The target is a nucleotidyltransferase.

Target sequence: MLYMKAKKDPKIFLEHILESINEIEKNILGMSEVEFSQIIMVQDAVARRLEIIGEAVRNIPESFRKKYPKVPWKKIAGLRDVLIHEYFGVDMELVWKIANKDIPKLKNQVANILEEFEK

Starting minibinder: MSDLTRAEKRERLRRFKERMARRKDRFLEEHGLGSDDKPGIAYDYLLYRLDFAIDDPDADVDAVVAQAEQLAEQYEAEAQ

Modelled complex:
């Protein structure tokens, strides 16, 4: 019973989200959109990290998510459905947009939530 | 006739996915890389996406195999 409750602990999933965000930032640090478009390994690694973030959000209880309504939980949870086209097609322009526009905002939001657990 | 049954396509792609997973593990080991390094993450995403082809009765097995092998080659070249 207790280990099942810990499996649904929002802190664990928020930490995984932050870790994935930090890895995305490292992967694209100093990179232009043109450079990103030319390196398939980086595109796929970043897309995978976004998928991992989406999965982590789906494991955070709805009751917890309601406490932070400014976080776009539903959009994040649905990233898998919008990133992949065909078997191996990745919407690179969308991936780049999310990584550069949305991820820095999400980082701040997740970091602030995690700081509350330390209190 | 080059047409395969749905079951034959699924099994051939499933075996291919297993080979690709071993290719990933061998590459990471030979280069001192972990599963959380960029090539490992990219390879895992390739393997994850192969499941969509395995579940698609209309998949062109030869094209899927060729595309996946090309991606693996690109990851390996870019990682070096």
């Amino acid at each position: 019973m207790l280990y099942m409750k810990a499996k649904k602990d929002p802190k664990i999933f928020l930490e995984h989200i932050l870790e994935s965000i930090n890895e995305i930032e490292k992967n694209i640090l100093g990179m232009s959109e043109v450079e990103f478009s030319q390196i398939i390994m980086v595109q796929d690694a970043v897309a995978r990290r976004l998928e991992i973030i989406g999965e982590a959000v789906r494991n955070i209880p709805e009751s917890f998510r309601k406490k932070y309504p400014k976080v776009p939980w539903k959009k994040i949870a649905g990233l898998r459905d919008v990133l992949i086209h065909e078997y191996f097609g990745v919407d690179m322009e969308l991936v780049w947009k999310i990584a550069n526009k949305d991820i820095p905002k999400l980082k701040n939001q997740v970091a602030n939530i995690l700081e509350e657990f330390e209190k | 006739m080059s047409d395969l049954t749905r079951a034959e396509k699924r099994e051939r792609l499933r075996r291919f996915k297993e080979r690709m997973a071993r290719r990933k593990d061998r590459f990471l080991e030979e280069h001192g890389l972990g599963s959380d390094d960029k090539p490992g993450i990219a390879y895992d995403y390739l393997l994850y996406r192969l499941d969509f082809a395995i579940d698609d009765p209309d998949a062109d097995v030869d094209a899927v195999v060729a595309q996946a092998e090309q991606l693996a080659e690109q990851y390996e070249a870019e990682a070096q």

Every structure and binding effect described here is a computer prediction, not a measurement.

The first candidate swaps P to L at position 39 and Y to R at position 45. Its binding outlook is likely negative. Binder L39 touches target M41, as the proline did. Binder Y45 lies against target D44, A47, R48, E51 and I84, and the arginine trades the I84 contact for salt bridges to D44 and E51 and a hydrogen bond to the L83 backbone. Those new links don't rescue the pair, perhaps because the partly greasy site prefers a ring.

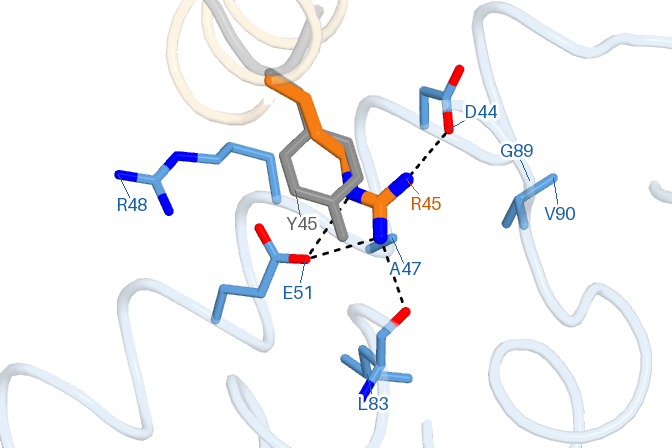
Y to R at position 45 near target D44, R48, E51 and L83, with the old side chain gray, the new one orange and target residues blue. Throughout, dashed lines are the polar contacts of just the one model drawn; a bond that most other predictions lack is treated as absent in the text.

If the binder takes on V to E at position 64 and E to D at position 78, its engagement will likely be badly impaired. No reliable bound structure emerges. In the incumbent, our best design so far, V64 rests on target Y87 and F88, an awkward place for a charge. Binder E78 hydrogen-bonds to the backbone of target I40 and M41, which the shorter aspartate may struggle to reach.

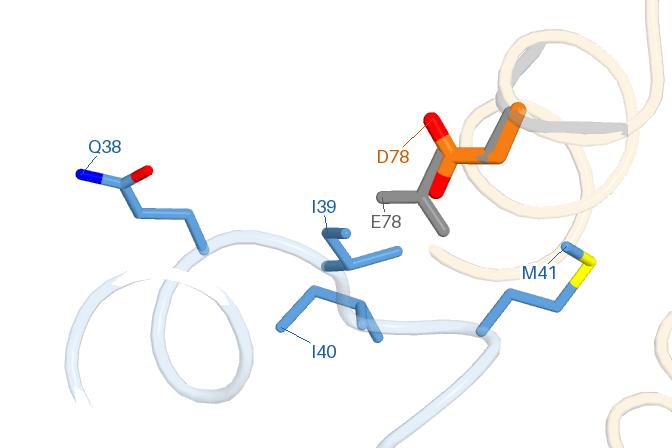
E to D at position 78, overlaid on the incumbent's pose beside target I39, I40 and M41.

Next come I to V at position 41 and Y to H at position 75. Against the incumbent, the prediction is far worse, and the binder's placement is uncertain. Binder I41 sits against target A45, R48 and R49, while Y75 covers target M41 and hydrogen-bonds to D44. Both replacements are smaller, and histidine may fall short of D44.

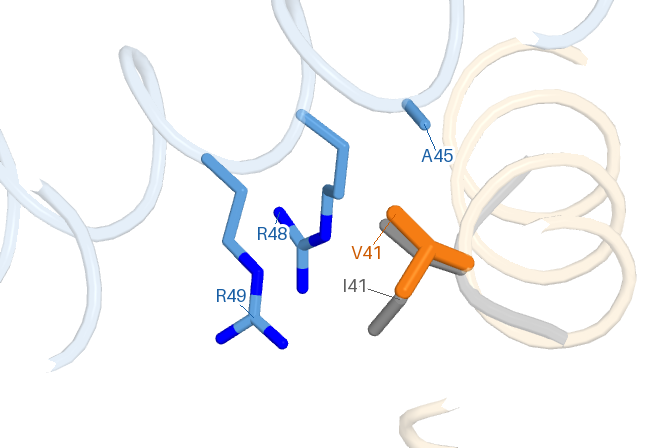
I to V at position 41, overlaid on the incumbent's pose beside target A45, R48 and R49.

For A to E at position 53 with E to L at position 78, the binding outlook is strongly negative, with no dependable pose. Binder A53 fits against target Y87, where glutamate would add both bulk and charge. Leucine at 78 could still touch the target's nonpolar I39, I40 and M41, but its side chain cannot accept backbone hydrogen bonds.

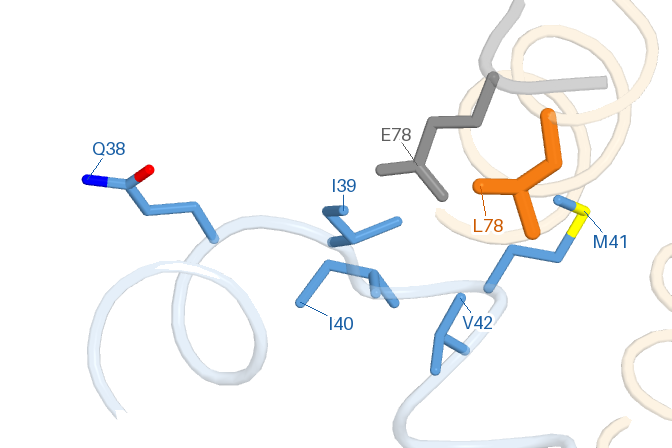
E to L at position 78, overlaid on the incumbent's pose beside target I39, I40 and M41.

With L to D at position 50 and L to V at position 71, engagement will likely suffer severely. The model cannot place this candidate with confidence. Both binder leucines press on target F88, one from the second helix and one from the third. Charging one and shortening the other plausibly spoils the ring's hydrophobic seat.

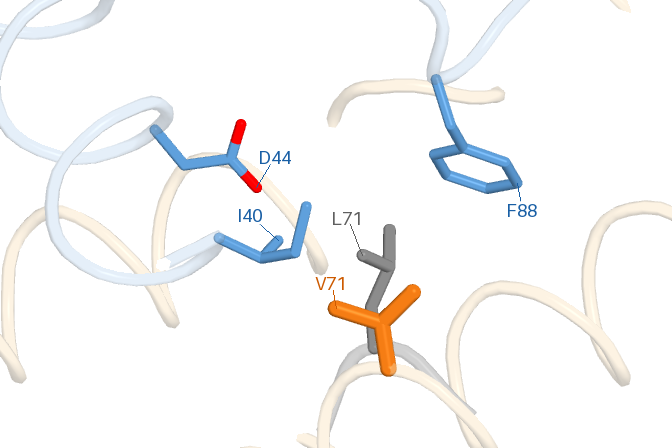
L to V at position 71, overlaid on the incumbent's pose near target I40, D44 and F88.

Swapping D to N at position 3 and P to A at position 39 gives a better prediction, and this candidate becomes the incumbent. Binder position 3 has no lasting contact with the target in either form, and A39 only grazes target M41, which the proline rested on. The contacts don't explain the gain. Alanine may suit the helix better, but the two swaps can't be separated.

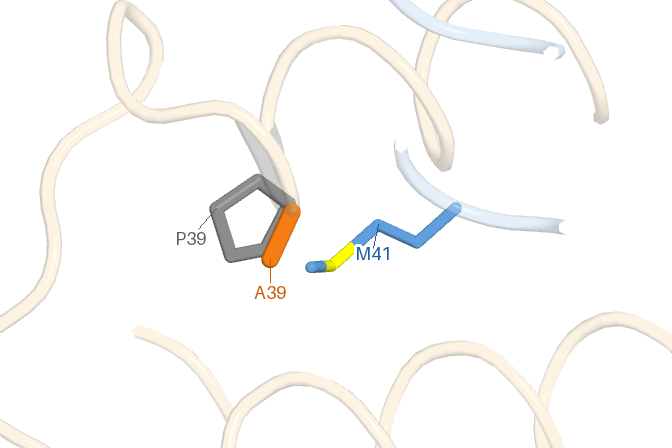
P to A at position 39, beside target M41.

The next candidate combines I to T at position 41, Y to L at position 48 and D to E at position 55. Its binding outlook is likely positive, and all three carry forward. Binder T41 keeps the isoleucine's contacts with target A45, R48 and R49. Binder L48 gives up the tyrosine's hydrogen bonds to target E51 and R80 and simply leans on E51, while position 55 still has no regular partner.

Nearby, binder D36 gains a salt bridge to target R49, and binder A42 now meets target D44. A smaller, more polar residue at 41 may suit the neighboring arginines, though the credit belongs to the set.

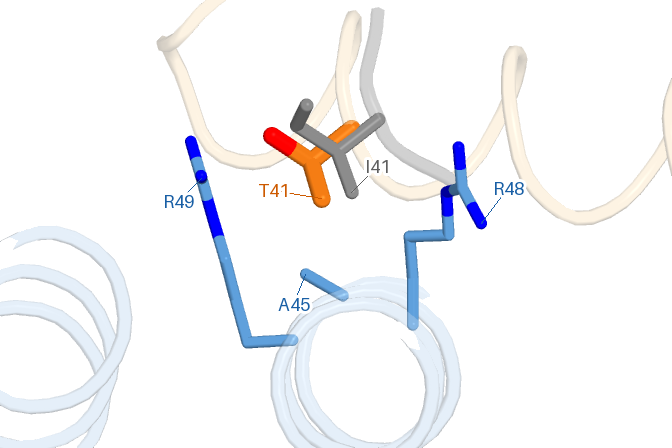
I to T at position 41, beside target A45, R48 and R49.

If the binder takes on A to M at position 42 and A to V at position 79, its engagement will likely be much weaker. Binder M42 adds target A45 to the alanine's contacts with M41 and D44, but V79 hardly reaches target M41. The binder shifts, losing the D36 salt bridge and the contacts from its K38 to target N27 and its T41 to target A45. The larger side chains seem to wedge a close fit out of position.

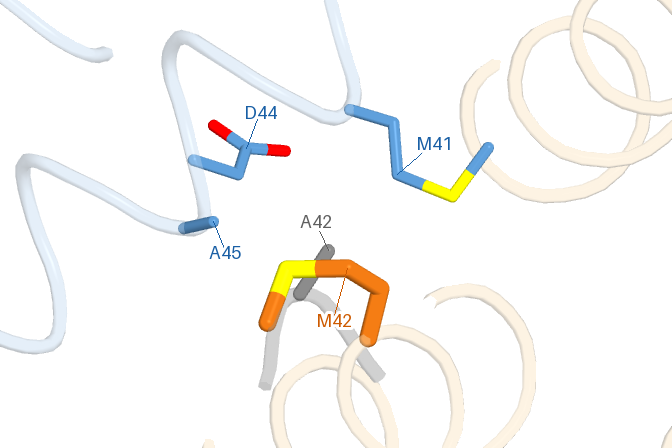
A to M at position 42, beside target M41, D44 and A45.

Y to P at position 45 with A to G at position 53 is predicted to fall far behind the incumbent, and yields no trustworthy pose. Proline removes the ring that spans target D44, A47, R48 and I84, and glycine removes the methyl group against target Y87. Both also tend to destabilize helices, and both land in the binder's second helix, which supplies much of the interface.

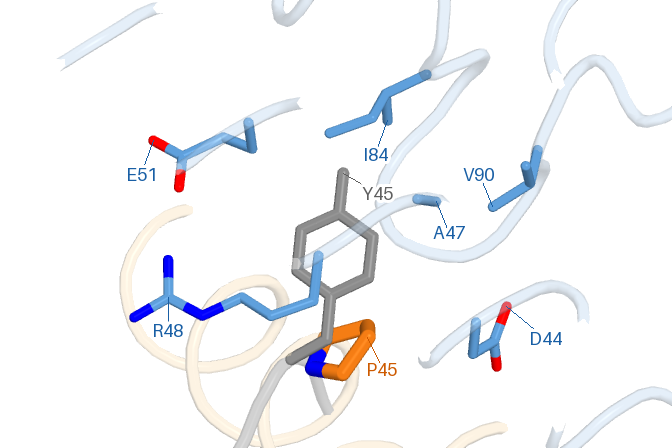
Y to P at position 45, overlaid on the incumbent's pose among target D44, A47, R48 and I84.

For Y to V at position 45 and L to Y at position 50, the binding outlook is decidedly negative. Binder V45 still touches target D44 and R48 but misses A47 and I84. Binder Y50 fails to hold the leucine's contact with target F88. Binder L46 also leaves F88 and A53 leaves Y87, and a new contact from binder K38 to target V42 doesn't compensate. Valine looks too small for its site, and tyrosine may be too bulky for its own.

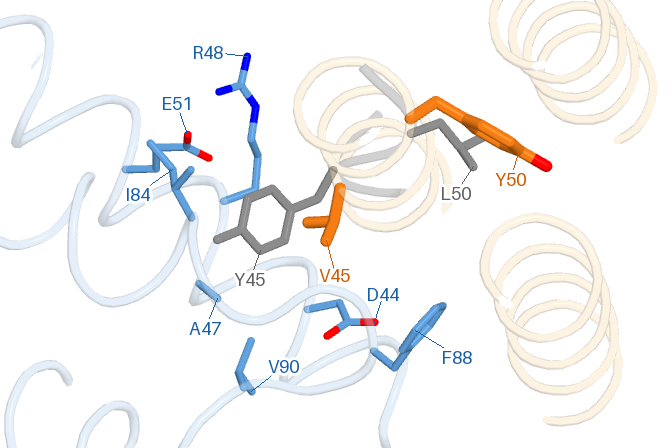
Y to V at position 45 and L to Y at position 50, with target D44, A47, R48, I84 and F88.

Give the binder L to M at position 48 and Y to H at position 75, and its engagement will likely drop sharply. The bound arrangement becomes uncertain. Binder L48 only rests on target E51, whereas Y75 lies against target I40 and M41 and hydrogen-bonds to D44. Histidine at 75 has now fared poorly with two different partners, which casts suspicion on it without clearing the methionine.

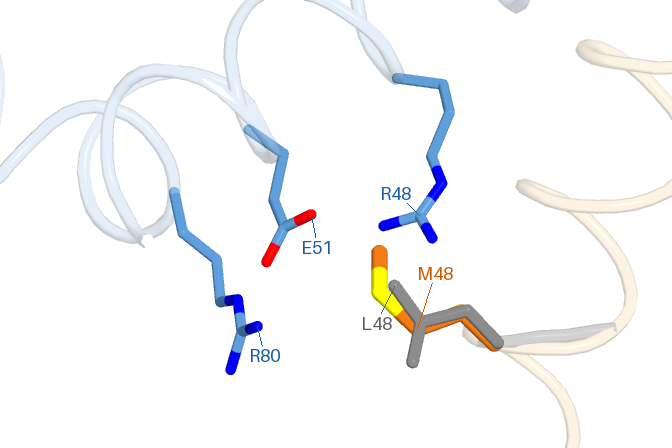
L to M at position 48, overlaid on the incumbent's pose near target R48, E51 and R80.

A to P at position 39, T to I at position 41 and E to D at position 55 restore three starting residues. The prediction is far worse than the incumbent's. Binder P39 regains its contact with target M41, and D55 holds no contact. Binder I41 touches target A45 and R48 but not R49, and the salt bridge from binder D36 to that arginine disappears. Since L48 stays, it evidently isn't enough without the swaps undone here.

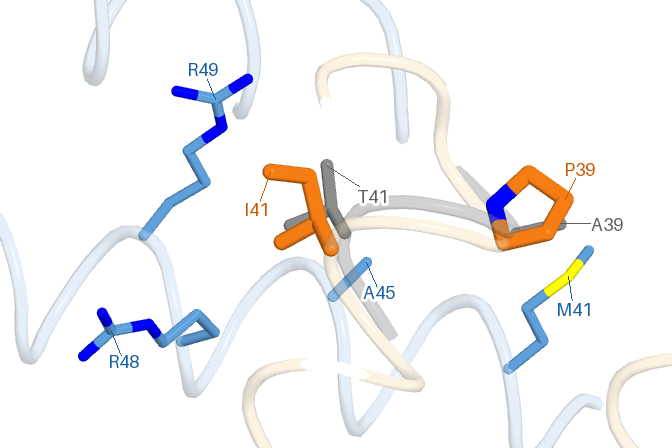
T to I at position 41 and A to P at position 39, with target M41, A45, R48 and R49.

With R to Y at position 49 and Y to K at position 75, the binding outlook is very poor, and no convincing complex forms in the model. The binder's R49 makes a salt bridge to target D44, lies against Y87 and F88, and hydrogen-bonds to the F88 backbone. Tyrosine cannot supply that charge. Lysine at 75 could in principle pair with D44, but offers no broad ring for target I40 and M41.

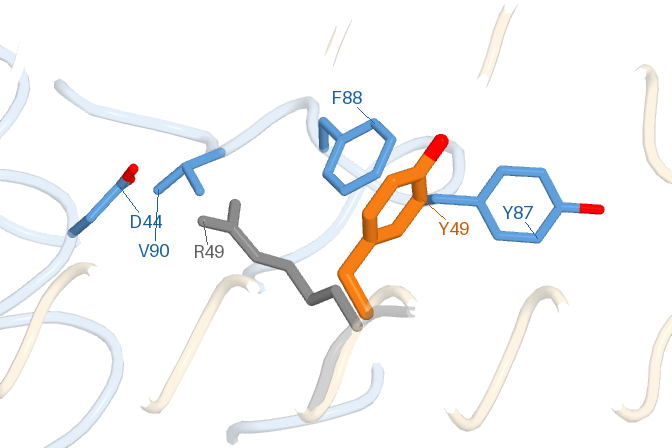
R to Y at position 49, overlaid on the incumbent's pose among target D44, Y87 and F88.

If the binder takes on K to Y at position 38 and Y to F at position 75, its engagement will likely be greatly impaired. The model finds no pose it can trust. Binder K38 touches target N27 and M41, where a rigid ring might crowd the fit. Phenylalanine at 75 keeps the ring but drops the hydroxyl that bonds to target D44. That bond may matter, though either swap could be responsible.

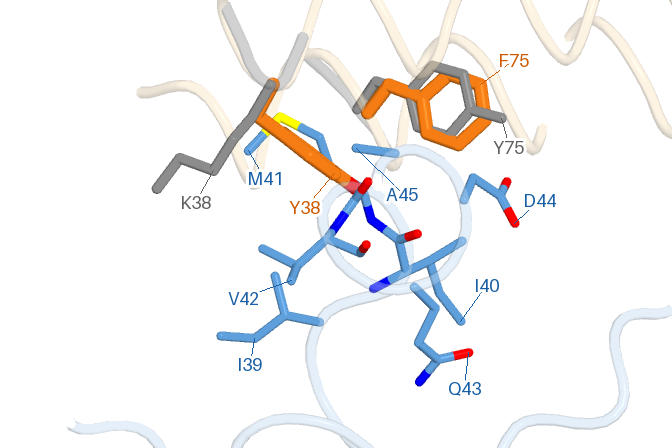
K to Y at position 38 and Y to F at position 75, overlaid on the incumbent's pose around target I40, M41 and D44.

A to G at position 39 with L to D at position 50 also gets a far worse prediction, without a credible pose. Binder A39 makes little contact with target M41, so any cost of glycine probably comes from loosening the helix. Aspartate at 50 again puts a charge beside target F88, and the repeated result suggests that this spot needs to stay nonpolar.

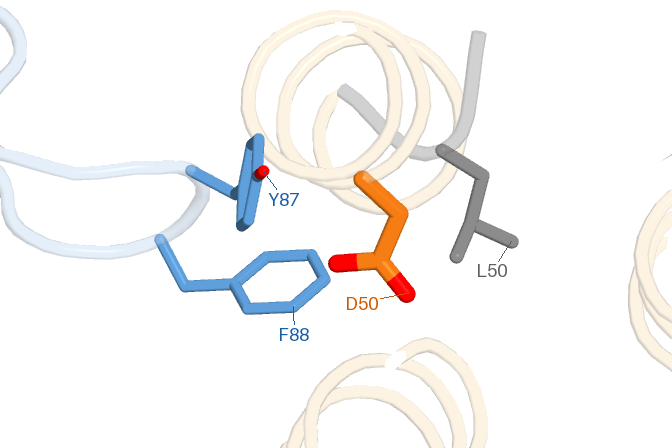
L to D at position 50, overlaid on the incumbent's pose near target Y87 and F88.

Another candidate brings T to Y at position 41, L to N at position 46 and L to F at position 50. Its binding outlook is heavily negative. Binder Y41 adds a contact with target I52 and a hydrogen bond to target R49, but the salt bridge from binder D36 is lost, as is the contact between binder K38 and target N27. Meanwhile, binder positions 46, 49 and 50 all stop resting on target F88. Even hydrophobic phenylalanine doesn't hold the contact at 50, hinting that leucine's shape matters too.

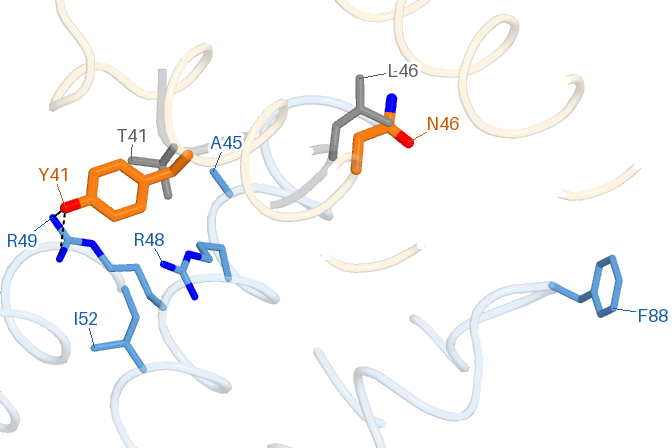
T to Y at position 41 and L to N at position 46, with target A45, R48, R49, I52 and F88.

With K to A at position 38 and Y to F at position 45, engagement will likely be enhanced, and this candidate replaces the incumbent. Binder A38 lets go of target N27 but stays against M41. Binder F45 keeps the tyrosine's contacts with target D44, A47, R48 and I84, and adds V90. The ring appears to be what this site needs, and shedding the hydroxyl may suit the nonpolar I84 and V90, although the alanine could share the credit.

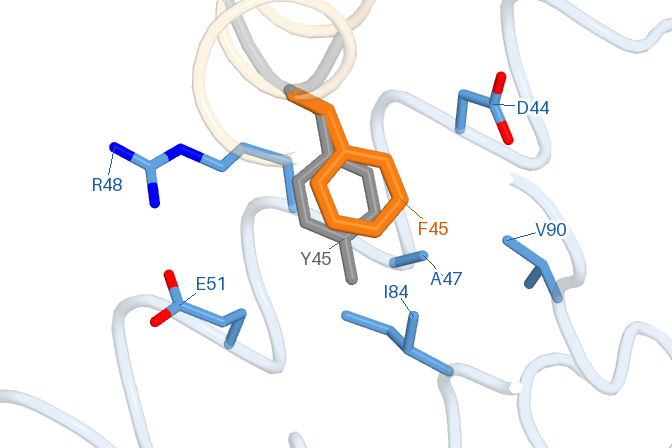
Y to F at position 45, among target D44, A47, R48, I84 and V90.

That candidate is the best design overall. It keeps N3, A38, A39, T41, F45, L48 and E55 as its changes from the start, and is predicted to bind far better, with a confidently modelled interface.

Final sequence: MSNLTRAEKRERLRRFKERMARRKDRFLEEHGLGSDDAAGTAYDFLLLRLDFAIEDPDADVDAVVAQAEQLAEQYEAEAQ

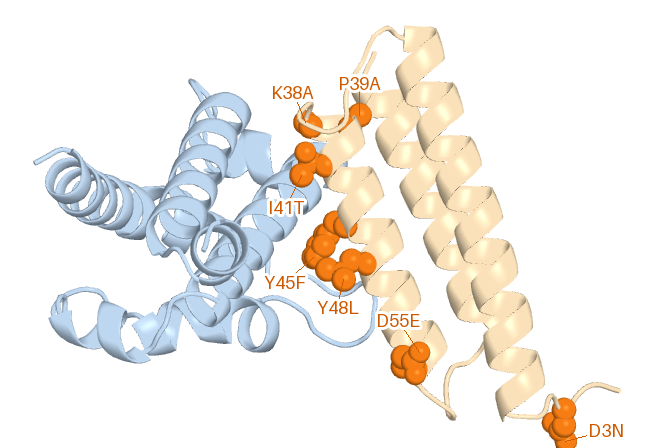
The final complex, with the target pale blue, the binder pale orange and side chains that differ from the start as orange spheres.

So what does this target want? Every swap came with others, so single positions are read by inference, but the predictions favor a close hydrophobic fit held by a few polar anchors. Target Y87 and F88 are cradled by the binder's leucines at 46, 50 and 71, with V64 and a small A53. Binder position 45 does best with an aromatic ring, here phenylalanine, reaching toward target I84 and V90. Around target M41, the favored side chains are small, with alanines at binder positions 38, 39, 42 and 79.

The favored anchors are binder R49 and Y75 on target D44, and a full-length glutamate at 78 on the backbone of target I40 and M41. Binder D36 pairs with target R49, next to a compact threonine at binder position 41.

The predictions argue against charges beside target Y87 and F88, rings at binder position 50, extra bulk near target M41, proline or glycine in the second helix, and replacing the anchors. A new salt bridge or hydrogen bond is no guarantee of a better prediction when it comes with the loss of existing packing.